# Side-chain substitutions in a minibinder against a Nocardiaceae cyclase

The target is a cyclase from Nocardiaceae, or possibly one domain of it.

Target sequence: MAFTIRLNTSIAANPADVFGLESDAVVHAESQGAYGESVRVDSKRSALRLGDEIDIRSRHLGVWFTLTSRITEYEPVRYFVDEQVTGPFASMRHEHFFLARRGHTQMVDIMSVEFRGGRLGAAVLDIPGKLYLRRVLCVRNAYIKKRAEAVRETRDP

Starting binder sequence: SMTLKEYIEMLERAIGNDYTALAMLQYLEAVSTDGEHLAEVRRLIRQTKRNIRKTKRALAAARKAAGE

The predicted pose of the binder on its target:
């Protein structure tokens, strides 16, 4: 079964800084350190761009997972999309928006996921899985917020 | 026209999914600090444990029908 997670995160930093952190593969791995995350990018650069593939390895609930995701839509500073190429989901698409507000960026995540499962598995996993993945995204977003706001503080002393 | 063997395999997968769901919920219970969220997580834990018990009973009956 498919479900969608929507998160809104208010960050006291400009959209270019927030976008730069969110679209950086090394920062992504740092933001998910609680899950032992490591990353490899096919382009060899940490700043992700259209068509780049990122291999993510992370540990969840005692099990190691790998996910290859590709940047399928990209508009600098404004938004990007990554989608699962191979990995533990039946499908995954994650949209990232960076909306300018007075003195802030509204970072919006829209993550659409379908778990692998037979007829009986979909309903059982959808709600617990949505809550779990929402927590994983919240951990990432708290790190991005902290990093971005620290950068702003050093720029505007 | 699912065979009995196919039905048994479906129930085994369902139990596996139930244990995965339970592990997710137990993690959330351990890390959550919001009382309303905790109440919902705990409700879902109870429901998942009930589902496991029901599915285990169905599996035992199906295996017996298949000749153990």
């Amino acid at each position: 079964m498919a479900f969608t997670i929507r998160l809104n995160t208010s960050i006291a930093a400009n959209p270019a800084d927030v976008f730069g952190l969110e679209s950086d593969a090394v920062v992504h791995a740092e933001s998910q350190g609680a899950y032992g995350e490591s990353v490899r990018v096919d382009s060899k650069r940490s700043a992700l761009r259209l068509g780049d593939e990122i291999d993510i390895r992370s540990r969840h609930l005692g099990v190691w997972f790998t996910l290859t995701s590709r940047i399928t839509e990209y508009e600098p500073v404004r938004y990007f999309v990554d989608e699962q190429v191979t990995g533990p989901f039946a499908s995954m698409r994650h949209e990232h928006f960076f909306l300018a507000r007075r003195g802030h960026t509204q970072m919006v995540d829209i993550m659409s996921v379908e778990f692998r499962g037979g007829r009986l598995g979909a309903a059982v996993l959808d709600i617990p899985g949505k809550l779990y993945l929402r927590r994983v995204l919240c951990v990432r977003n708290a790190y991005i917020k902290k990093r971005a706001e620290a950068v702003r503080e050093t720029r505007d002393p | 026209s699912m065979t009995l063997k196919e039905y048994i395999e479906m129930l085994e997968r369902a139990i596996g999914n139930d244990y995965t769901a339970l592990a997710m919920l137990q993690y959330l219970e351990a890390v959550s600090t919001d009382g309303e969220h905790l109440a919902e997580v705990r409700r879902l834990i109870r429901q998942t444990k009930r589902n496991i018990r029901k599915t285990k009973r169905a599996l035992a009956a199906a295996r017996k029908a298949a000749g153990e």

All structures and binding outcomes described here come from computational prediction rather than measurement.

## 1. Y27->E

The first trial makes Y27->E in the binder's first helix, where the tyrosine hydrogen-bonds to target Y35 and packs against target L61 and Y132. Set against the starting design, our initial baseline, the variant's predicted affinity comes out far behind. No reliable pose emerges, plausibly because a charged carboxylate is costly to bury among these neighbours. Y27 stays.

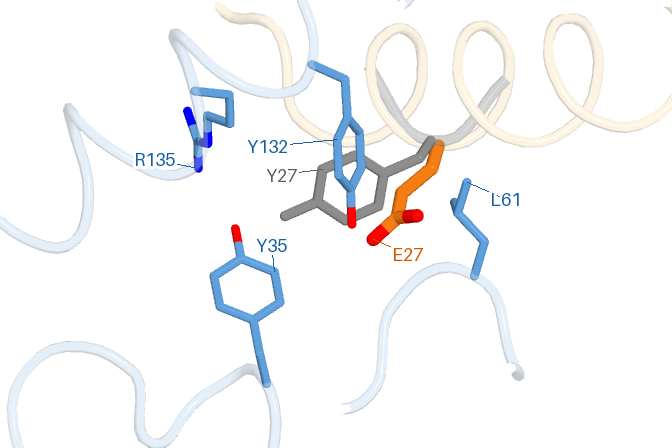
Y27->E overlaid on the earlier pose near target Y35, L61, Y132 and R135, with the old side chain gray, the new one orange and target residues blue. Only one of the repeated predictions is pictured each time, with dashes for its possible hydrogen bonds; only those that persist from model to model count as bonds in the text.

## 2. D18->L

D18->L replaces a first-helix aspartate that only grazes target V124. The variant's predicted affinity rises far above the baseline. Leucine packs against V124, apparently giving that hydrophobic side chain a better partner than a carboxylate. Binder N17 also gains a hydrogen bond to the backbone of target G121, and binder A23 meets target L61. This variant becomes the baseline.

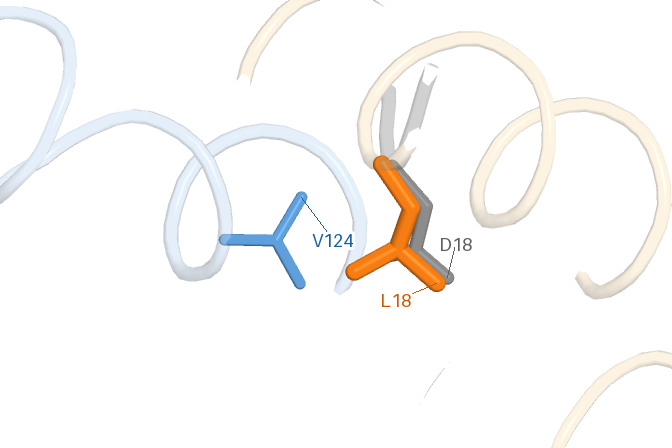
D18->L beside target V124.

## 3. Y27->Q

Y27->Q removes the tyrosine that, in this baseline, hydrogen-bonds to target Y35 and rests on target Y132. Modelled engagement of the target persists essentially unchanged. Glutamine packs against target L61 and Y132 and hydrogen-bonds to the latter, while binder N17 bonds to the backbone of target R116. Since this neutral amide is tolerated, glutamate's charge was probably the earlier difficulty. The baseline keeps Y27.

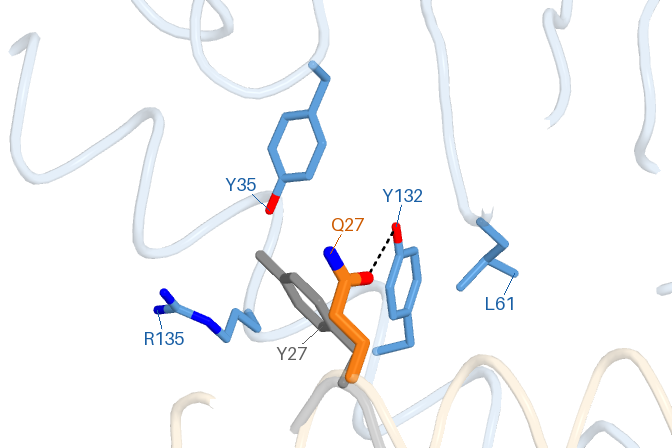
Y27->Q among target Y35, L61, Y132 and R135.

## 4. L44->F

In the binder's second helix, L44 packs against target I127. What is modelled here is L44->F, and it appears to impair binding. The ring reaches target L131 as well as I127, but binder N17 loses its bond to target G121, and binder M24 leaves target L125. The added bulk may shift the first helix off its seat, so an extra contact need not be a net gain. L44 is retained.

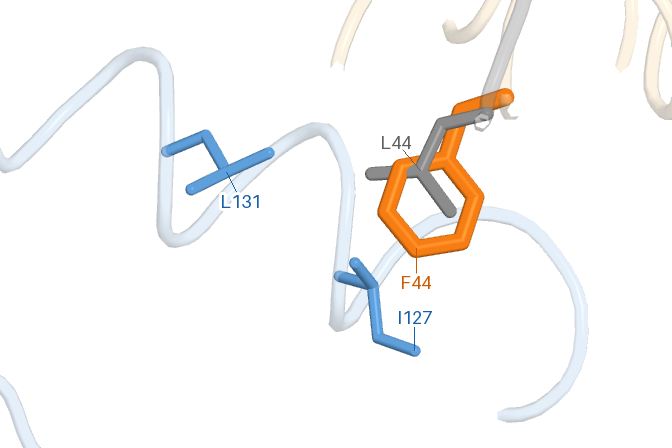
L44->F beside target I127 and L131.

## 5. V31->T and E40->Y

This trial pairs V31->T with E40->Y. First-helix V31 packs against target R135, while second-helix E40 has no stable partner on the target. With both substitutions, binding is predicted to improve. T31 hydrogen-bonds to R135, Y40 packs against target L131, and binder M24 gains target F115. A hydroxyl suits arginine and a ring suits leucine, but the credit cannot be divided between them. Both enter the baseline.

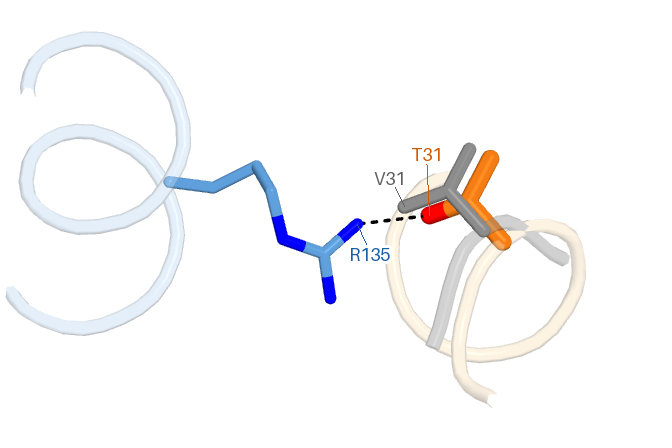
V31->T beside target R135.

## 6. T20->I

T20->I alters a first-helix threonine lying against target L125. The variant's computed affinity comes out about even with the baseline. Isoleucine touches the same leucine and finds no further partner, suggesting that threonine already supplies the useful packing. T20 remains.

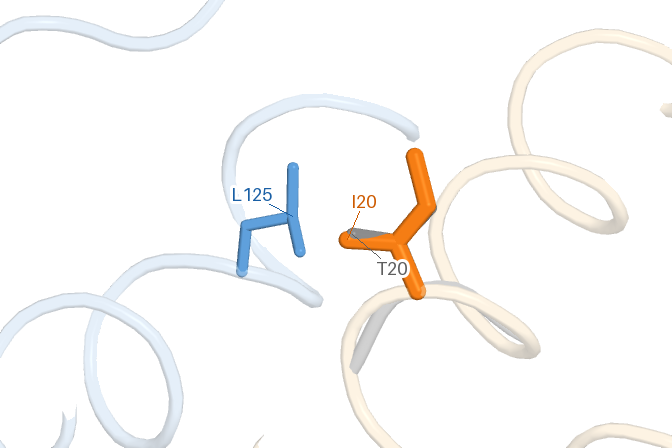
T20->I beside target L125.

## 7. L28->M

L28->M changes a first-helix leucine nestled against target L131, Y132 and R135. Predicted affinity sinks far below the baseline, and the complex can no longer be modelled with confidence. Both residues are hydrophobic, so the difficulty may be shape, methionine being longer and more flexible. The substitution is dropped.

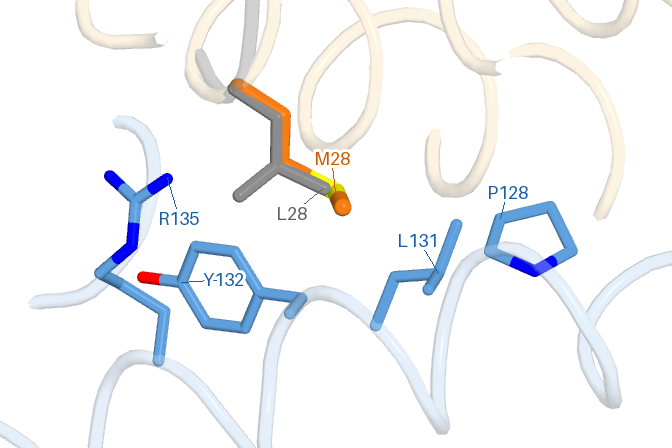
L28->M overlaid on the earlier pose near target P128, L131, Y132 and R135.

## 8. L28->V

L28->V shortens the same side chain facing target L131, Y132 and R135. Engagement of the target wanes in the model. Valine keeps L131 and Y132 but falls short of R135, and binder M24 loses target F115 and L125. The cost may therefore arise partly from disturbed packing further along the helix. L28 stays.

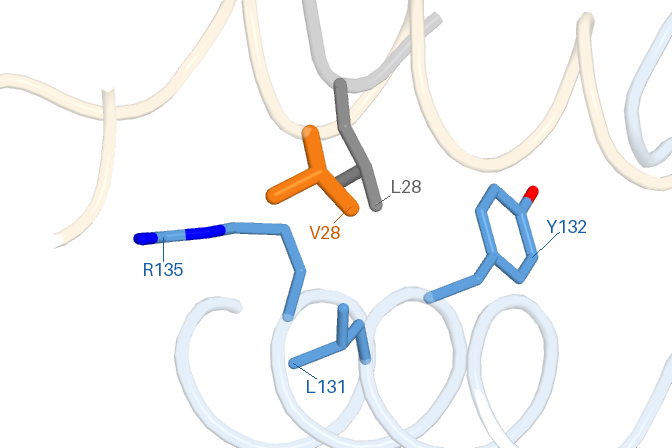
L28->V beside target L131, Y132 and R135.

## 9. L25->I

First-helix L25 packs against target P128. The substitution modelled is L25->I, which appears to weaken binding. Isoleucine still touches P128, so the contacts do not explain the decline, although branching closer to the backbone may fit less comfortably. The baseline keeps leucine.

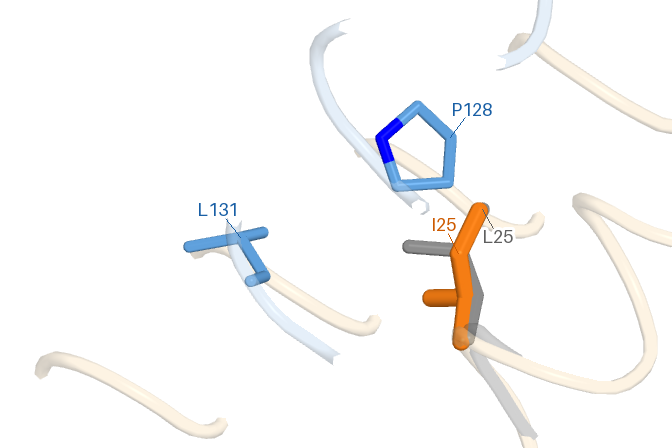
L25->I near target P128 and L131.

## 10. R13->E and Y40->W

R13->E reverses a first-helix charge that barely reaches target G117, and Y40->W enlarges the ring resting on target L131. With both made, binding would probably be compromised. Each new residue keeps its predecessor's contact, but binder N17 gives up its packing and hydrogen bond with target G121 while gaining V124, and binder M24 loses target F115. Either substitution could cause this rearrangement, and neither is kept.

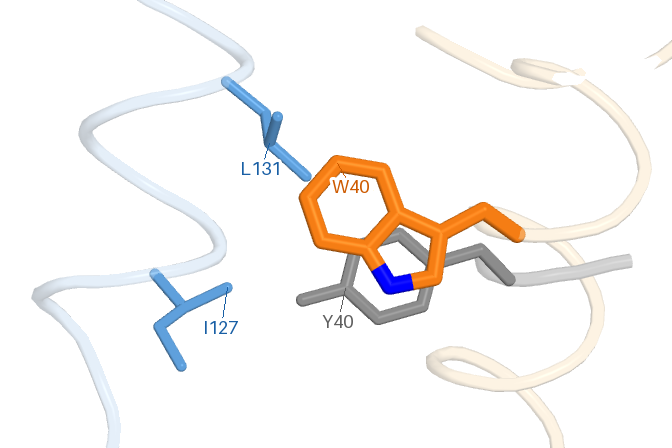
Y40->W near target I127 and L131.

## 11. A21->M

A21->M lengthens a small first-helix side chain that sits against target P128. The variant's predicted affinity comes out far behind the baseline, with no dependable pose. The binder helix probably approaches the target too closely here to leave room for methionine. A21 is retained.

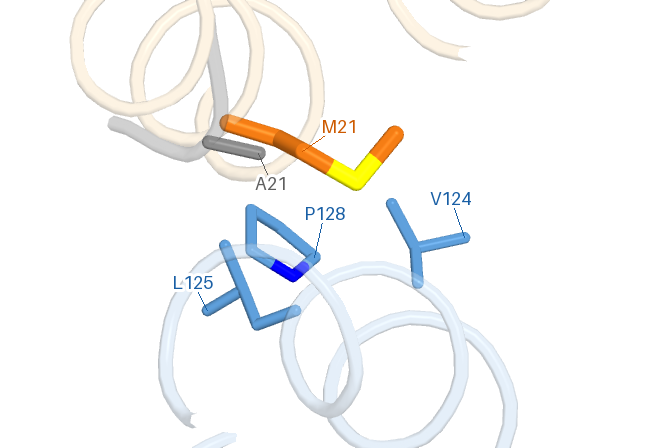
A21->M near target V124, L125 and P128.

## 12. A21->P and M24->I

This trial combines A21->P with M24->I. Binder A21 touches target P128, while M24, one turn further on, spans target L61, F115, L125, P128, G129 and Y132. Computed affinity falls far below the baseline, and no convincing complex forms. Proline may distort the helix and isoleucine may lack methionine's reach, but their effects cannot be separated. Both are discarded.

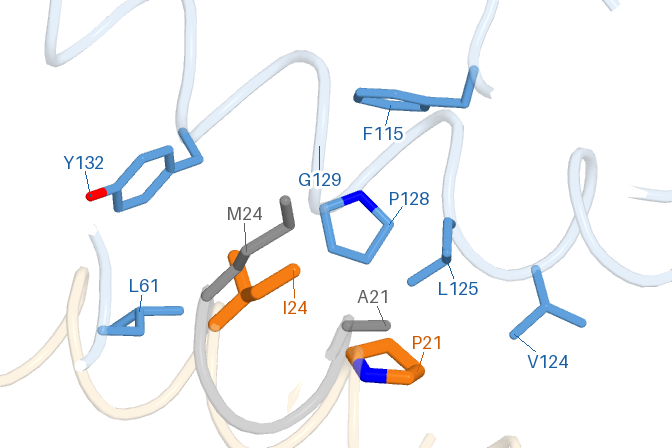
A21->P and M24->I among target L61, F115, V124, L125, P128, G129 and Y132.

## 13. N17->Y

N17->Y replaces a first-helix asparagine that hydrogen-bonds to the backbone of target R116 and G121 and packs against target G121 and L125. Predicted engagement of the target intensifies. The ring lies across target L120, G121, V124 and L125, where the glycine presumably leaves room for it. This broader nonpolar contact seems to outweigh the lost hydrogen bonds, along with the separation of binder M10 from target L120 and of binder M24 from target F115 and L125. Y17 joins the baseline.

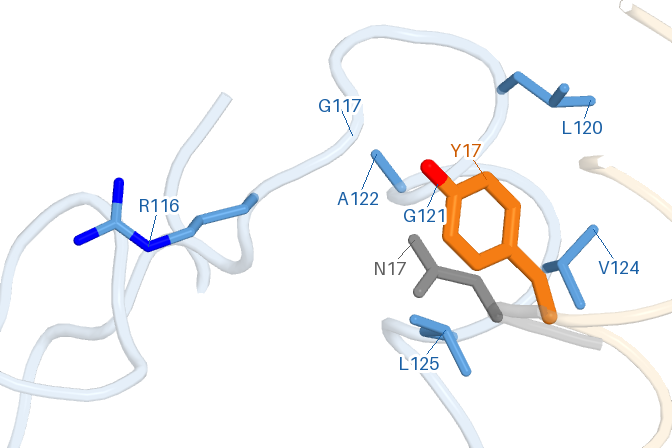
N17->Y near target R116, G117, L120, G121, A122, V124 and L125.

## 14. T20->V and A23->Y

In the first helix, T20 touches target L125 and A23 touches target L61. Modelled together, T20->V and A23->Y appear to leave binding unaffected. Both positions keep their partners, and binder Y17 additionally meets target G117. The larger ring at position 23 finds nothing new, perhaps because it lies at the edge of the interface. Neither substitution is adopted.

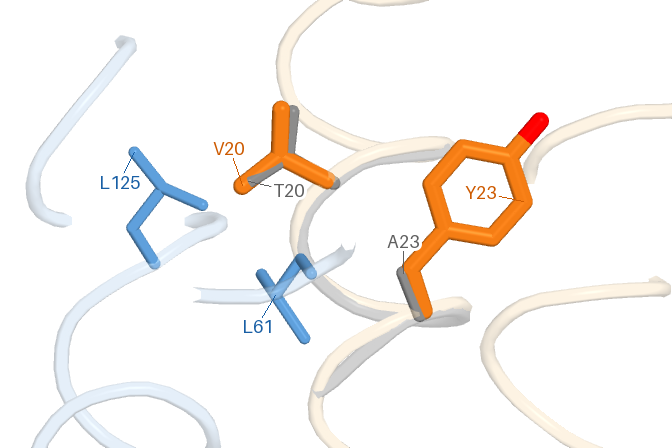
T20->V and A23->Y beside target L125 and L61.

## 15. L28->V with Y17 present

L28->V is now applied to the baseline carrying Y17, in which L28 still contacts target L131, Y132 and R135. Binding would probably be little changed. Valine again misses R135, and binder Y40 loses target L131. The contrast with trial 8 may arise because binder M24 has already given up the contacts it lost there, or because Y17 steadies the helix. L28 remains.

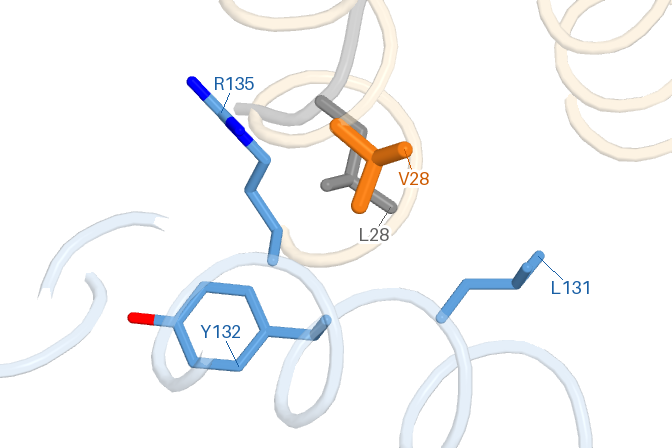
L28->V near target L131, Y132 and R135.

## 16. Y17->V and M24->K

Y17->V shrinks the side chain covering target L120, G121, V124 and L125, while M24->K puts a charge where methionine meets target L61, P128, G129 and Y132. The variant's predicted affinity comes out far behind the baseline, and its placement is unreliable. Lost packing, a buried charge or both could be responsible. The pair is rejected.

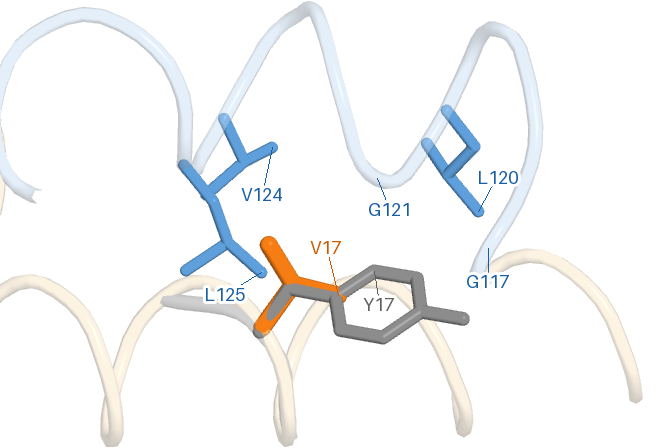
Y17->V overlaid on the earlier pose near target G117, L120, G121, V124 and L125.

## 17. M24->F

M24->F introduces a ring where methionine packs against target L61, P128, G129 and Y132. Predicted affinity sinks below the baseline. Phenylalanine keeps all these partners, and binder Y27 gains target L61, so the contacts alone offer no explanation. A rigid ring may follow this surface less well than a flexible chain. M24 stays.

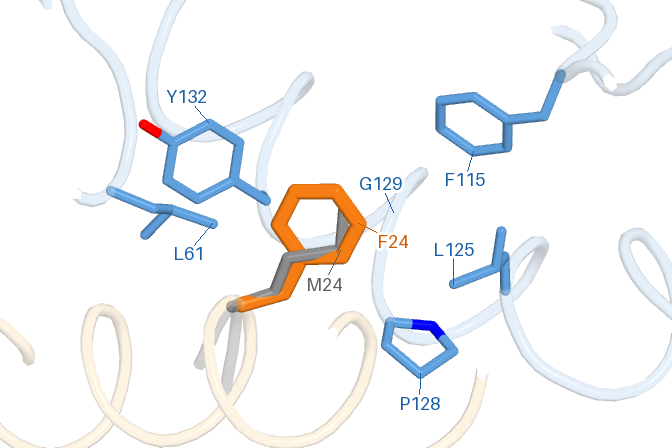
M24->F among target L61, F115, L125, P128, G129 and Y132.

## 18. A23->K

A23->K places a long, charged side chain where alanine touches target L61. Computed engagement of the target holds steady. Lysine also packs against L61, presumably through its aliphatic stem with the charge left in solvent, as would suit a peripheral position. The baseline keeps A23.

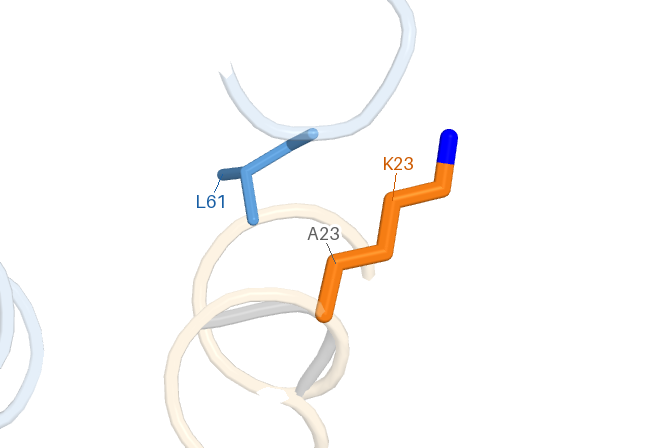
A23->K beside target L61.

## 19. S32->E

S32, in the loop after the binder's first helix, only brushes target R135. The model of S32->E suggests no real change in binding. Glutamate forms a salt bridge with R135 and binder Y17 gains target G117, but the backbone of binder T31 loses its hydrogen bond to R135. One polar interaction may simply replace another. S32 is retained.

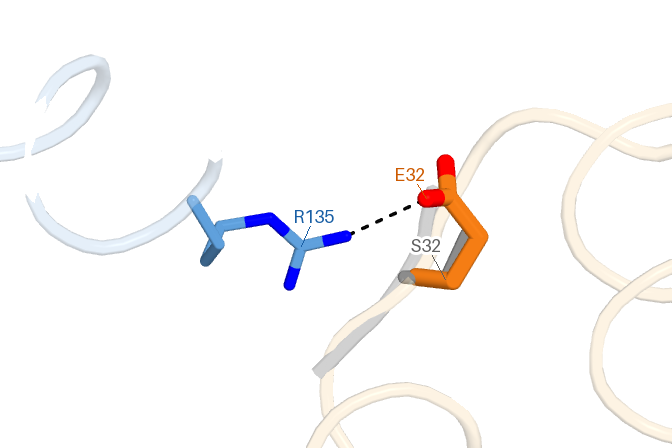
S32->E beside target R135.

## What the predictions favor

The best design is the baseline established in trial 13, carrying N17->Y, D18->L, V31->T and E40->Y. It has a confidently modelled interface and is predicted to bind far better than the starting design.

Final binder sequence: SMTLKEYIEMLERAIGYLYTALAMLQYLEATSTDGEHLAYVRRLIRQTKRNIRKTKRALAAARKAAGE

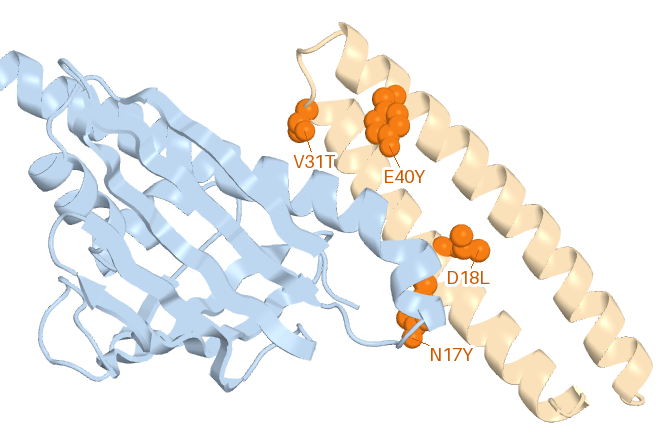
The final complex, with the target pale blue, the binder pale orange and side chains that differ from the start shown as orange spheres.

The predictions favor a binder helix laid along the target's largely hydrophobic stretch from L120 to Y132. At one end, they reward an aromatic ring at binder position 17, covering target L120, G121, V124 and L125, and a leucine at 18 against target V124.

In the middle, shape appears to matter as much as hydrophobicity. The preferred binder residues are a small alanine at 21 and leucine at 25 against target P128, and a flexible methionine at 24 reaching target L61, P128, G129 and Y132. Binder position 28 suits leucine against target L131, Y132 and R135, with valine tolerated only in the later baseline.

At the other end, binder position 27 accepts tyrosine or glutamine, both neutral and able to hydrogen-bond. Threonine at 31, bonded to target R135, and tyrosine at 40, on target L131, are favored as a pair. Binder positions 20, 23 and 32 tolerate the changes tried without predicted gain.

The models argue against a negative charge at binder position 27, methionine at 21 or 28, isoleucine at 25, and phenylalanine at 24 or 44. Proline at 21 and lysine at 24 are chemically suspect, although each was tried only alongside another substitution.